The target was bacteriohemerythrin from Methylococcaceae.

Target sequence: MRFDWDQKYEIGNELIDKEHQVFVELIRNVAYSIEDDAESDYIVRLLTEVEKYAEFHFLSEENIMISCRYPERERHRQLHLQLSRRLRDHIEAYQRGESEAVAVLEFLMDWFAQHTVREDLRLAEHIGRLNAHGSA

Starting binder sequence: SKLASVLFNILFRFFDFFAQNEDDVEYFFKLFREYGFFDLLDDYANGKISPREFLREFIDFFLYFIRKIARYRREQARQ

All structures and binding outcomes described here were computed, not measured.

## Round 1: Ile59Met, Leu63Glu and Ala70Leu

In the binder's fourth helix, Ile59 lay against target Arg28, Leu63 touched Val24, and Ala70 only grazed Val117 and Asp120. The calculation favored the triple mutant, which became the incumbent. Met59 additionally reached target Met109, Glu63 stayed on Val24, and Leu70 covered Thr116, Val117 and Asp120. Longer side chains at 59 and 70 may have filled empty space, but no mutation could be credited alone.

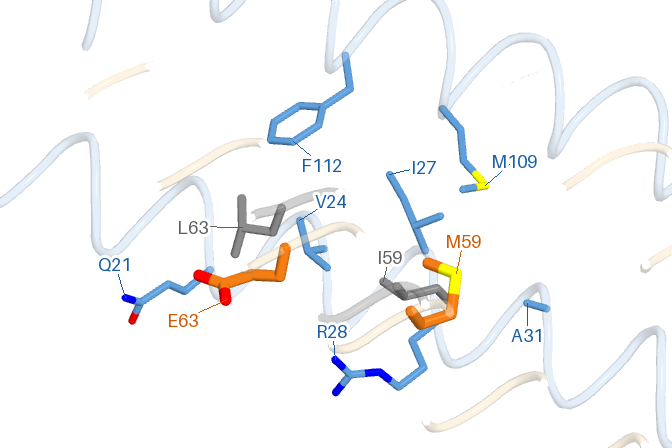
Ile59Met and Leu63Glu near target Val24, Arg28 and Met109, with old side chains in gray, new ones in orange and target residues in blue. The close-ups each come from a single predicted structure, whose polar contacts are dashed; only those that persist from model to model count as bonds in the text.

## Round 2: Phe58Met

Binder Phe58, also in helix 4, made only glancing contact with target Met109. Predicted binding was essentially unchanged, and the incumbent stayed. Met58 had no lasting contact with the target, suggesting a peripheral position.

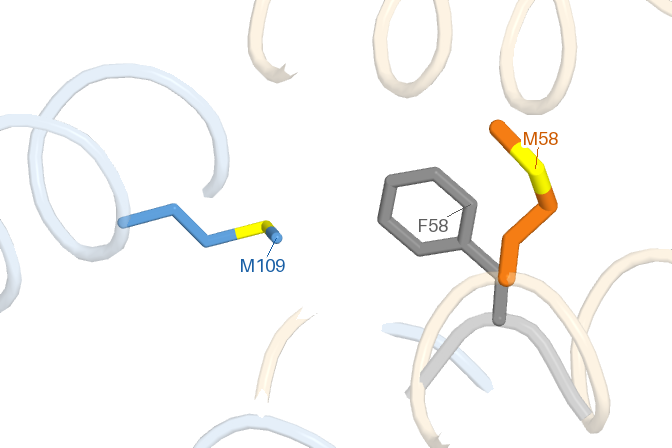
Phe58Met beside target Met109.

## Round 3: Arg13Lys, Phe14Met and Leu55Lys

In the binder's first helix, Arg13 formed salt bridges with target Glu106 and Asp110, while Phe14 rested on Met109, Asp110 and Ala113. Leu55, in helix 4, touched target Ala31, Tyr32 and Glu35. By the model, this mutant was far less likely to bind, and it was dropped. It could not be placed reliably on the target, so its contacts offered no explanation. Losing an aromatic ring or putting charge on a partly nonpolar patch might have contributed.

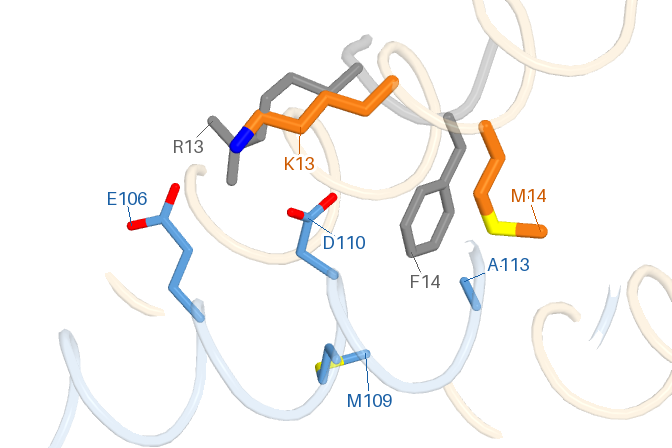
Phe14Met and Arg13Lys near target Glu106, Met109, Asp110 and Ala113.

## Round 4: Phe14Tyr

This mutation added a hydroxyl to the binder ring lying on target Met109, Asp110 and Ala113. The calculation showed no real preference, so Phe14 remained. Tyr14 still touched Ala113 and hydrogen-bonded to the Met109 backbone, but binder Leu70 lost target Thr116 and Val117. Gain and loss may have canceled out.

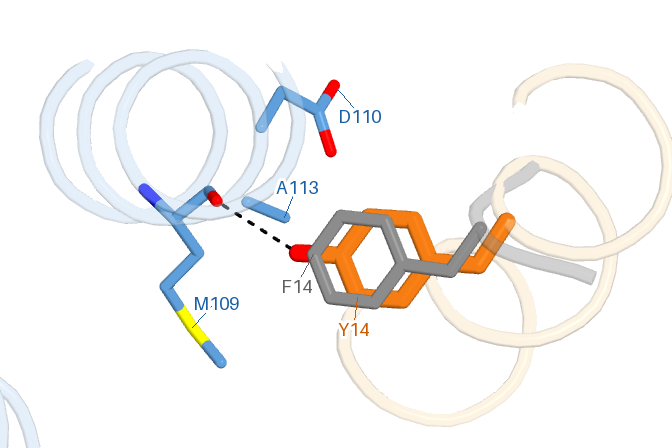
Phe14Tyr with target Met109, Asp110 and Ala113.

## Round 5: Glu63Gln

Binder Glu63 rested against target Val24. The mutant was about as likely to bind, by the model, and was not kept. Gln63 preserved that contact, so a neutral polar side chain of similar shape apparently served equally well.

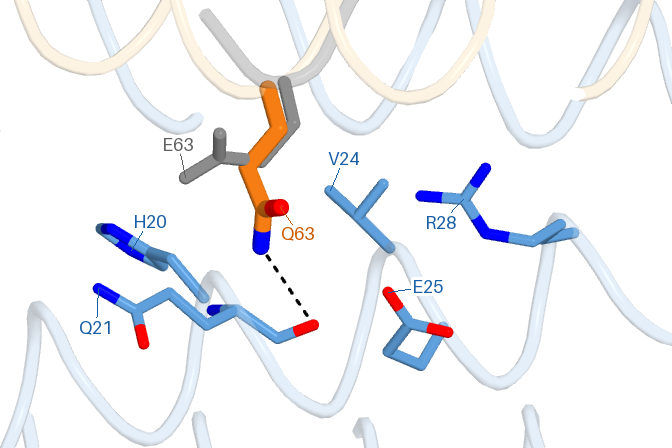
Glu63Gln near target Val24 and Arg28.

## Round 6: Leu55Phe

Binder Leu55 sat against target Ala31, Tyr32 and Glu35. Its replacement was disfavored by the calculation and discarded. Phe55 kept Ala31 and Tyr32 but exchanged Glu35 for Arg28. The rigid ring was perhaps too bulky to sit comfortably here.

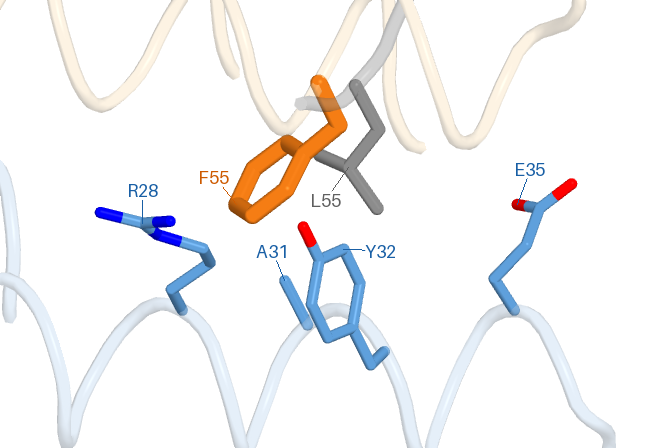
Leu55Phe among target Arg28, Ala31, Tyr32 and Glu35.

## Round 7: Phe62Trp

Phe62, in the binder's fourth helix, contacted target Met109 and Phe112. The model rated the mutant more likely to bind, making it the incumbent. Trp62 held both contacts and extended to Val24 and Ile27, so the larger ring probably filled this hydrophobic patch more completely. Binder Glu63 also gained a salt bridge to target Arg28, although binder Arg74 lost its bridges to Asp17 and Asp120.

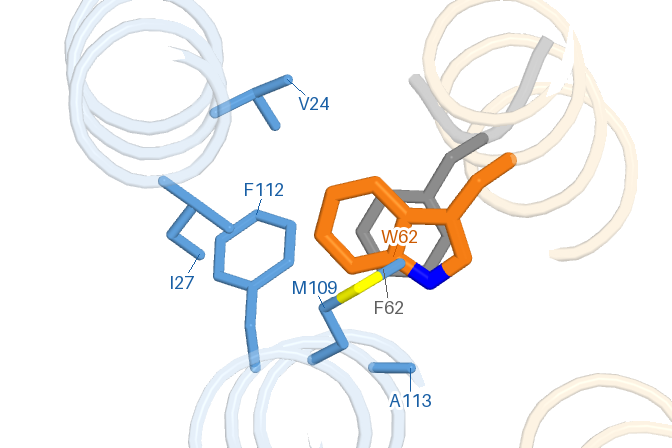
Phe62Trp with target Val24, Ile27, Met109 and Phe112.

## Round 8: Phe38Tyr

Phe38, in the binder's third helix, had no persistent contact with the target. The calculation neither favored nor disfavored the mutation, and the incumbent stood. Tyr38 likewise stayed clear of the target, presumably leaving its hydroxyl nothing to contribute there.

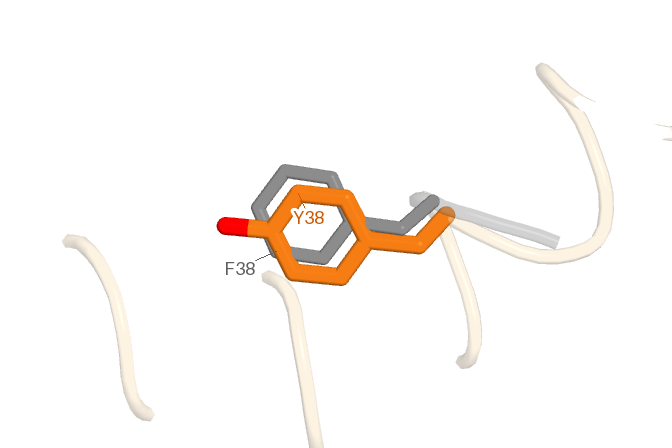
Phe38Tyr, with no target residue close enough to be drawn.

## Round 9: Asn9Asp

Binder Asn9, in helix 1, just brushed target Glu106. The predicted likelihood of binding hardly moved, and Asn9 was retained. Asp9 placed a negative charge near that glutamate, but any repulsion seemed to matter little, perhaps because water screened it at the edge of the interface.

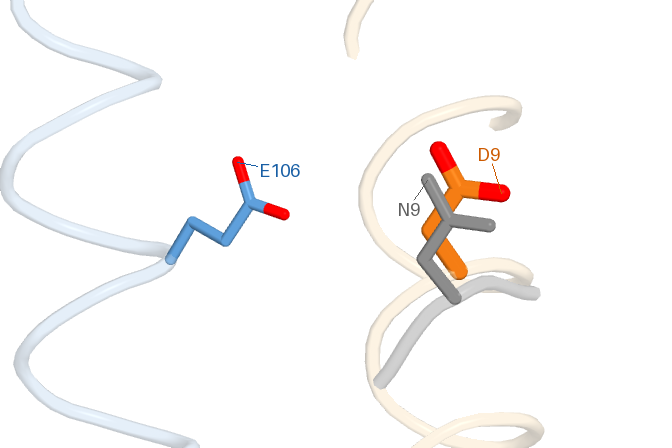
Asn9Asp beside target Glu106.

## Round 10: Leu55Val

Binder Leu55 still lay on target Ala31, Tyr32 and Glu35. Valine was favored by the calculation, and this design took over as incumbent. Val55 touched only Tyr32 and Glu35, but binder Leu3 gained target Ala31 and Ile34, and binder Ser1 hydrogen-bonded to Glu35. The smaller side chain may have let the binder's N-terminus settle closer, which would also fit the result with phenylalanine.

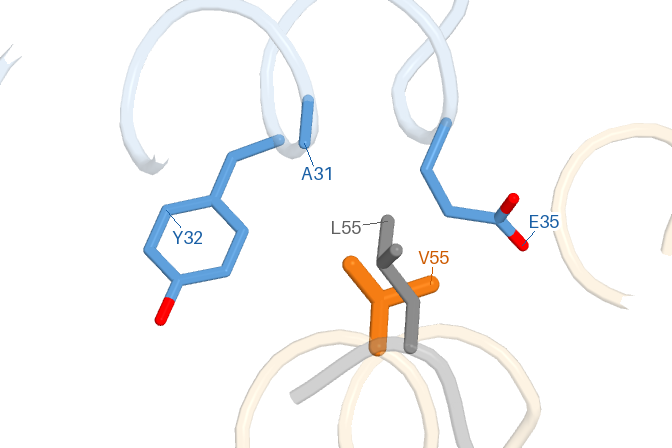
Leu55Val with target Ala31, Tyr32 and Glu35.

## Round 11: Phe18Ile, Arg52Gly and Leu70Gln

Binder Phe18, in helix 1, touched target Gln114 and Val117. In helix 4, Arg52 lay on target Glu35 and formed a salt bridge with Asp36, while Leu70 contacted Leu121. Together the mutations made binding less likely, by the model, and none was kept. Ile18 lost touch with the target, Gly52 offered only a backbone hydrogen bond to Glu35, and Gln70 hydrogen-bonded to target His20 and Thr116. These bonds apparently did not repay the lost packing and charge pairing, though the individual effects could not be separated.

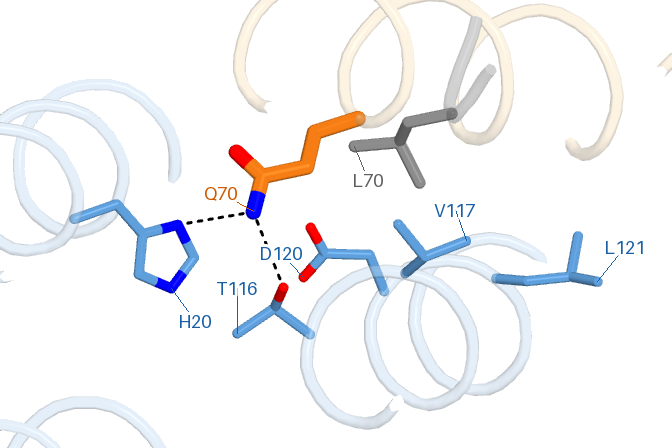
Leu70Gln near target His20, Thr116 and Leu121.

## Round 12: Trp62Ile

In the incumbent, binder Trp62 spanned target Val24, Met109 and Phe112. The calculation strongly disfavored isoleucine, so tryptophan stayed. Ile62 scarcely reached Met109 and probably left a gap. Hydrophobicity alone seemed insufficient: the predictions followed size, from isoleucine through phenylalanine to tryptophan.

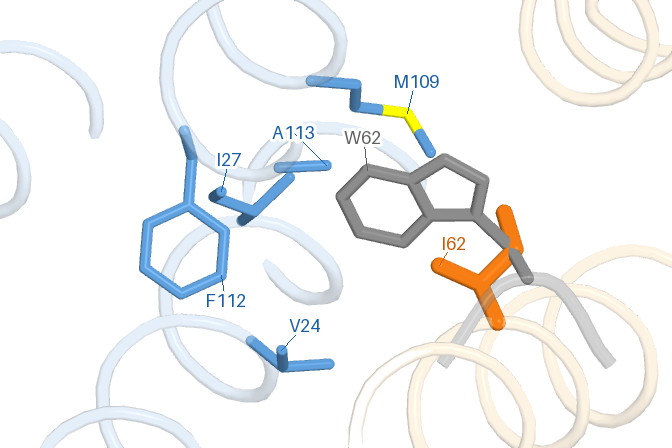
Trp62Ile with target Val24, Ile27, Met109 and Phe112.

## Round 13: Ser5Asp, Arg13Asn and Ile66Val

Binder Ser5, in helix 1, had no stable target contact, while Arg13 paired with target Glu106 and Asp110. Ile66, in helix 4, lay on target Phe112 and Ala113. This combination was less likely to bind, by the model, and was set aside. Asp5 remained out of contact, Asn13 replaced the salt bridges with a hydrogen bond to Asp110, and Val66 kept only Ala113. Lost charge pairing, reduced packing or both could have been responsible.

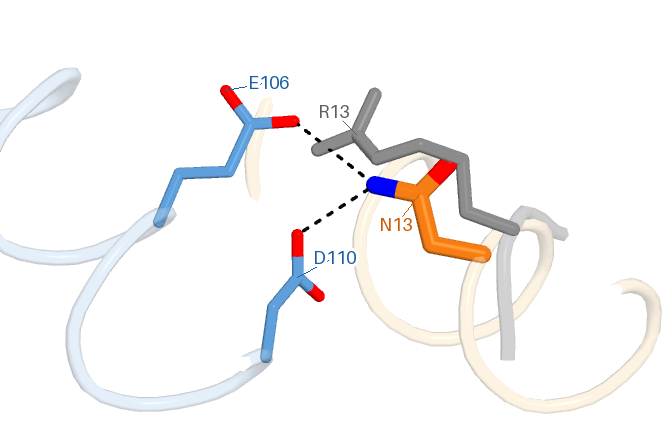
Arg13Asn beside target Glu106 and Asp110.

## Round 14: Glu63Met

By now, binder Glu63 both touched target Val24 and formed a salt bridge with Arg28. The calculation disfavored the mutation, leaving the incumbent in place. Met63 contacted His20, Gln21 and Val24 but could not pair with the arginine. Since glutamine had been tolerated before the incumbent had that bridge, the position may have suited a polar side chain generally, without strictly needing a charge.

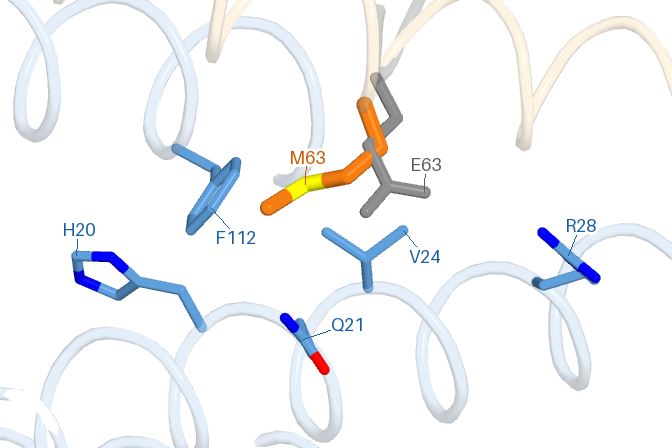
Glu63Met among target His20, Gln21, Val24 and Arg28.

## Round 15: Val6Ala

Binder Val6, in helix 1, touched target Val102 and Glu106. Alanine made binding more likely, by the model, and was carried forward. Ala6 kept only Glu106, while binder Phe17 gained target Val117 and binder Phe18 lost Gln114 and Val117. These contacts did not readily explain the gain. Alanine's greater helix propensity, or a small shift of the helix, might have helped.

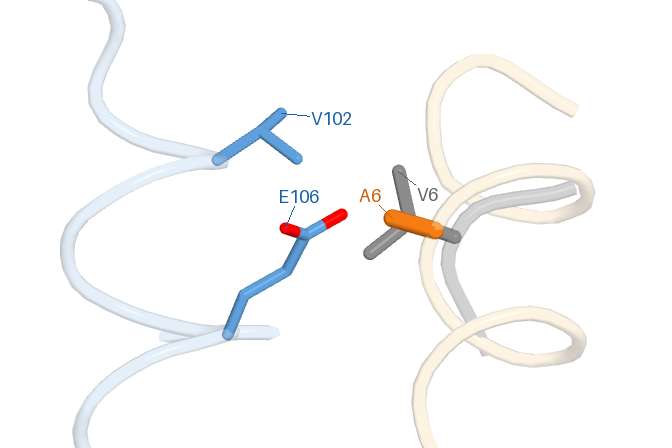
Val6Ala near target Val102 and Glu106.

## Round 16: Met59Pro

Binder Met59 lay across target Arg28, Ala31 and Met109. Proline was heavily disfavored by the calculation and rejected, and no dependable bound structure emerged. Lacking a backbone amide hydrogen, proline probably disrupted helix 4, besides removing methionine's reach.

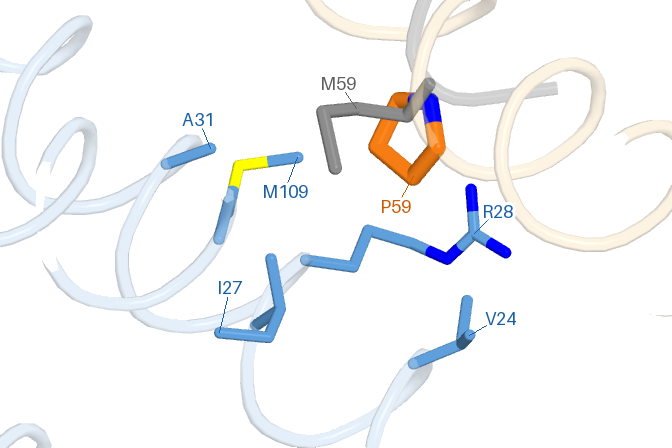
Met59Pro with target Arg28, Ala31 and Met109.

## The final design

The best design was the incumbent from round 15, carrying Val6Ala, Leu55Val, Ile59Met, Phe62Trp, Leu63Glu and Ala70Leu. By the model, it was far more likely to bind than the starting design, and its interface was predicted with confidence.

Final binder sequence: SKLASALFNILFRFFDFFAQNEDDVEYFFKLFREYGFFDLLDDYANGKISPREFVREFMDFWEYFIRKILRYRREQARQ

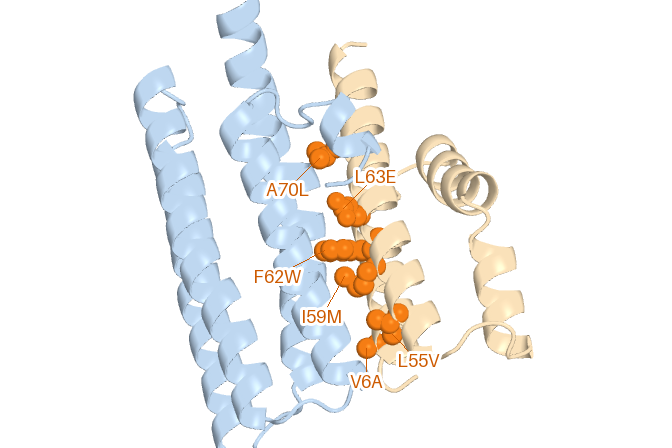
The final complex, with the target in pale blue, the binder in pale orange and side chains that differ from the start as orange spheres.

## What the predictions favored

The predictions favored a hydrophobic center supplied by binder helices 1 and 4. The clearest preference was for a large aromatic at binder position 62, with tryptophan covering target Val24, Ile27, Met109 and Phe112. Around it, binder Leu7, Ile10, Phe14, Met59, Ile66 and Leu70 covered the target surface from Met109 to Leu121, though most were never tested singly. Small side chains were preferred toward one end: alanine at 6, and valine at 55, which seemed to leave room for binder Leu3.

Complementary charges bordered this center. Binder Arg13 met target Glu106 and Asp110, binder Arg52 met Asp36, and binder Asp60 and Glu63 met Arg28. Position 63 did better with a polar side chain than with methionine, while the arginines were replaced only in disfavored combinations, leaving their separate worth uncertain.

The tested mutations at binder positions 9, 38 and 58 made little difference. The calculations argued against a bulky ring at 55 and, most strongly, against a smaller aliphatic residue at 62 or a proline at 59 within helix 4.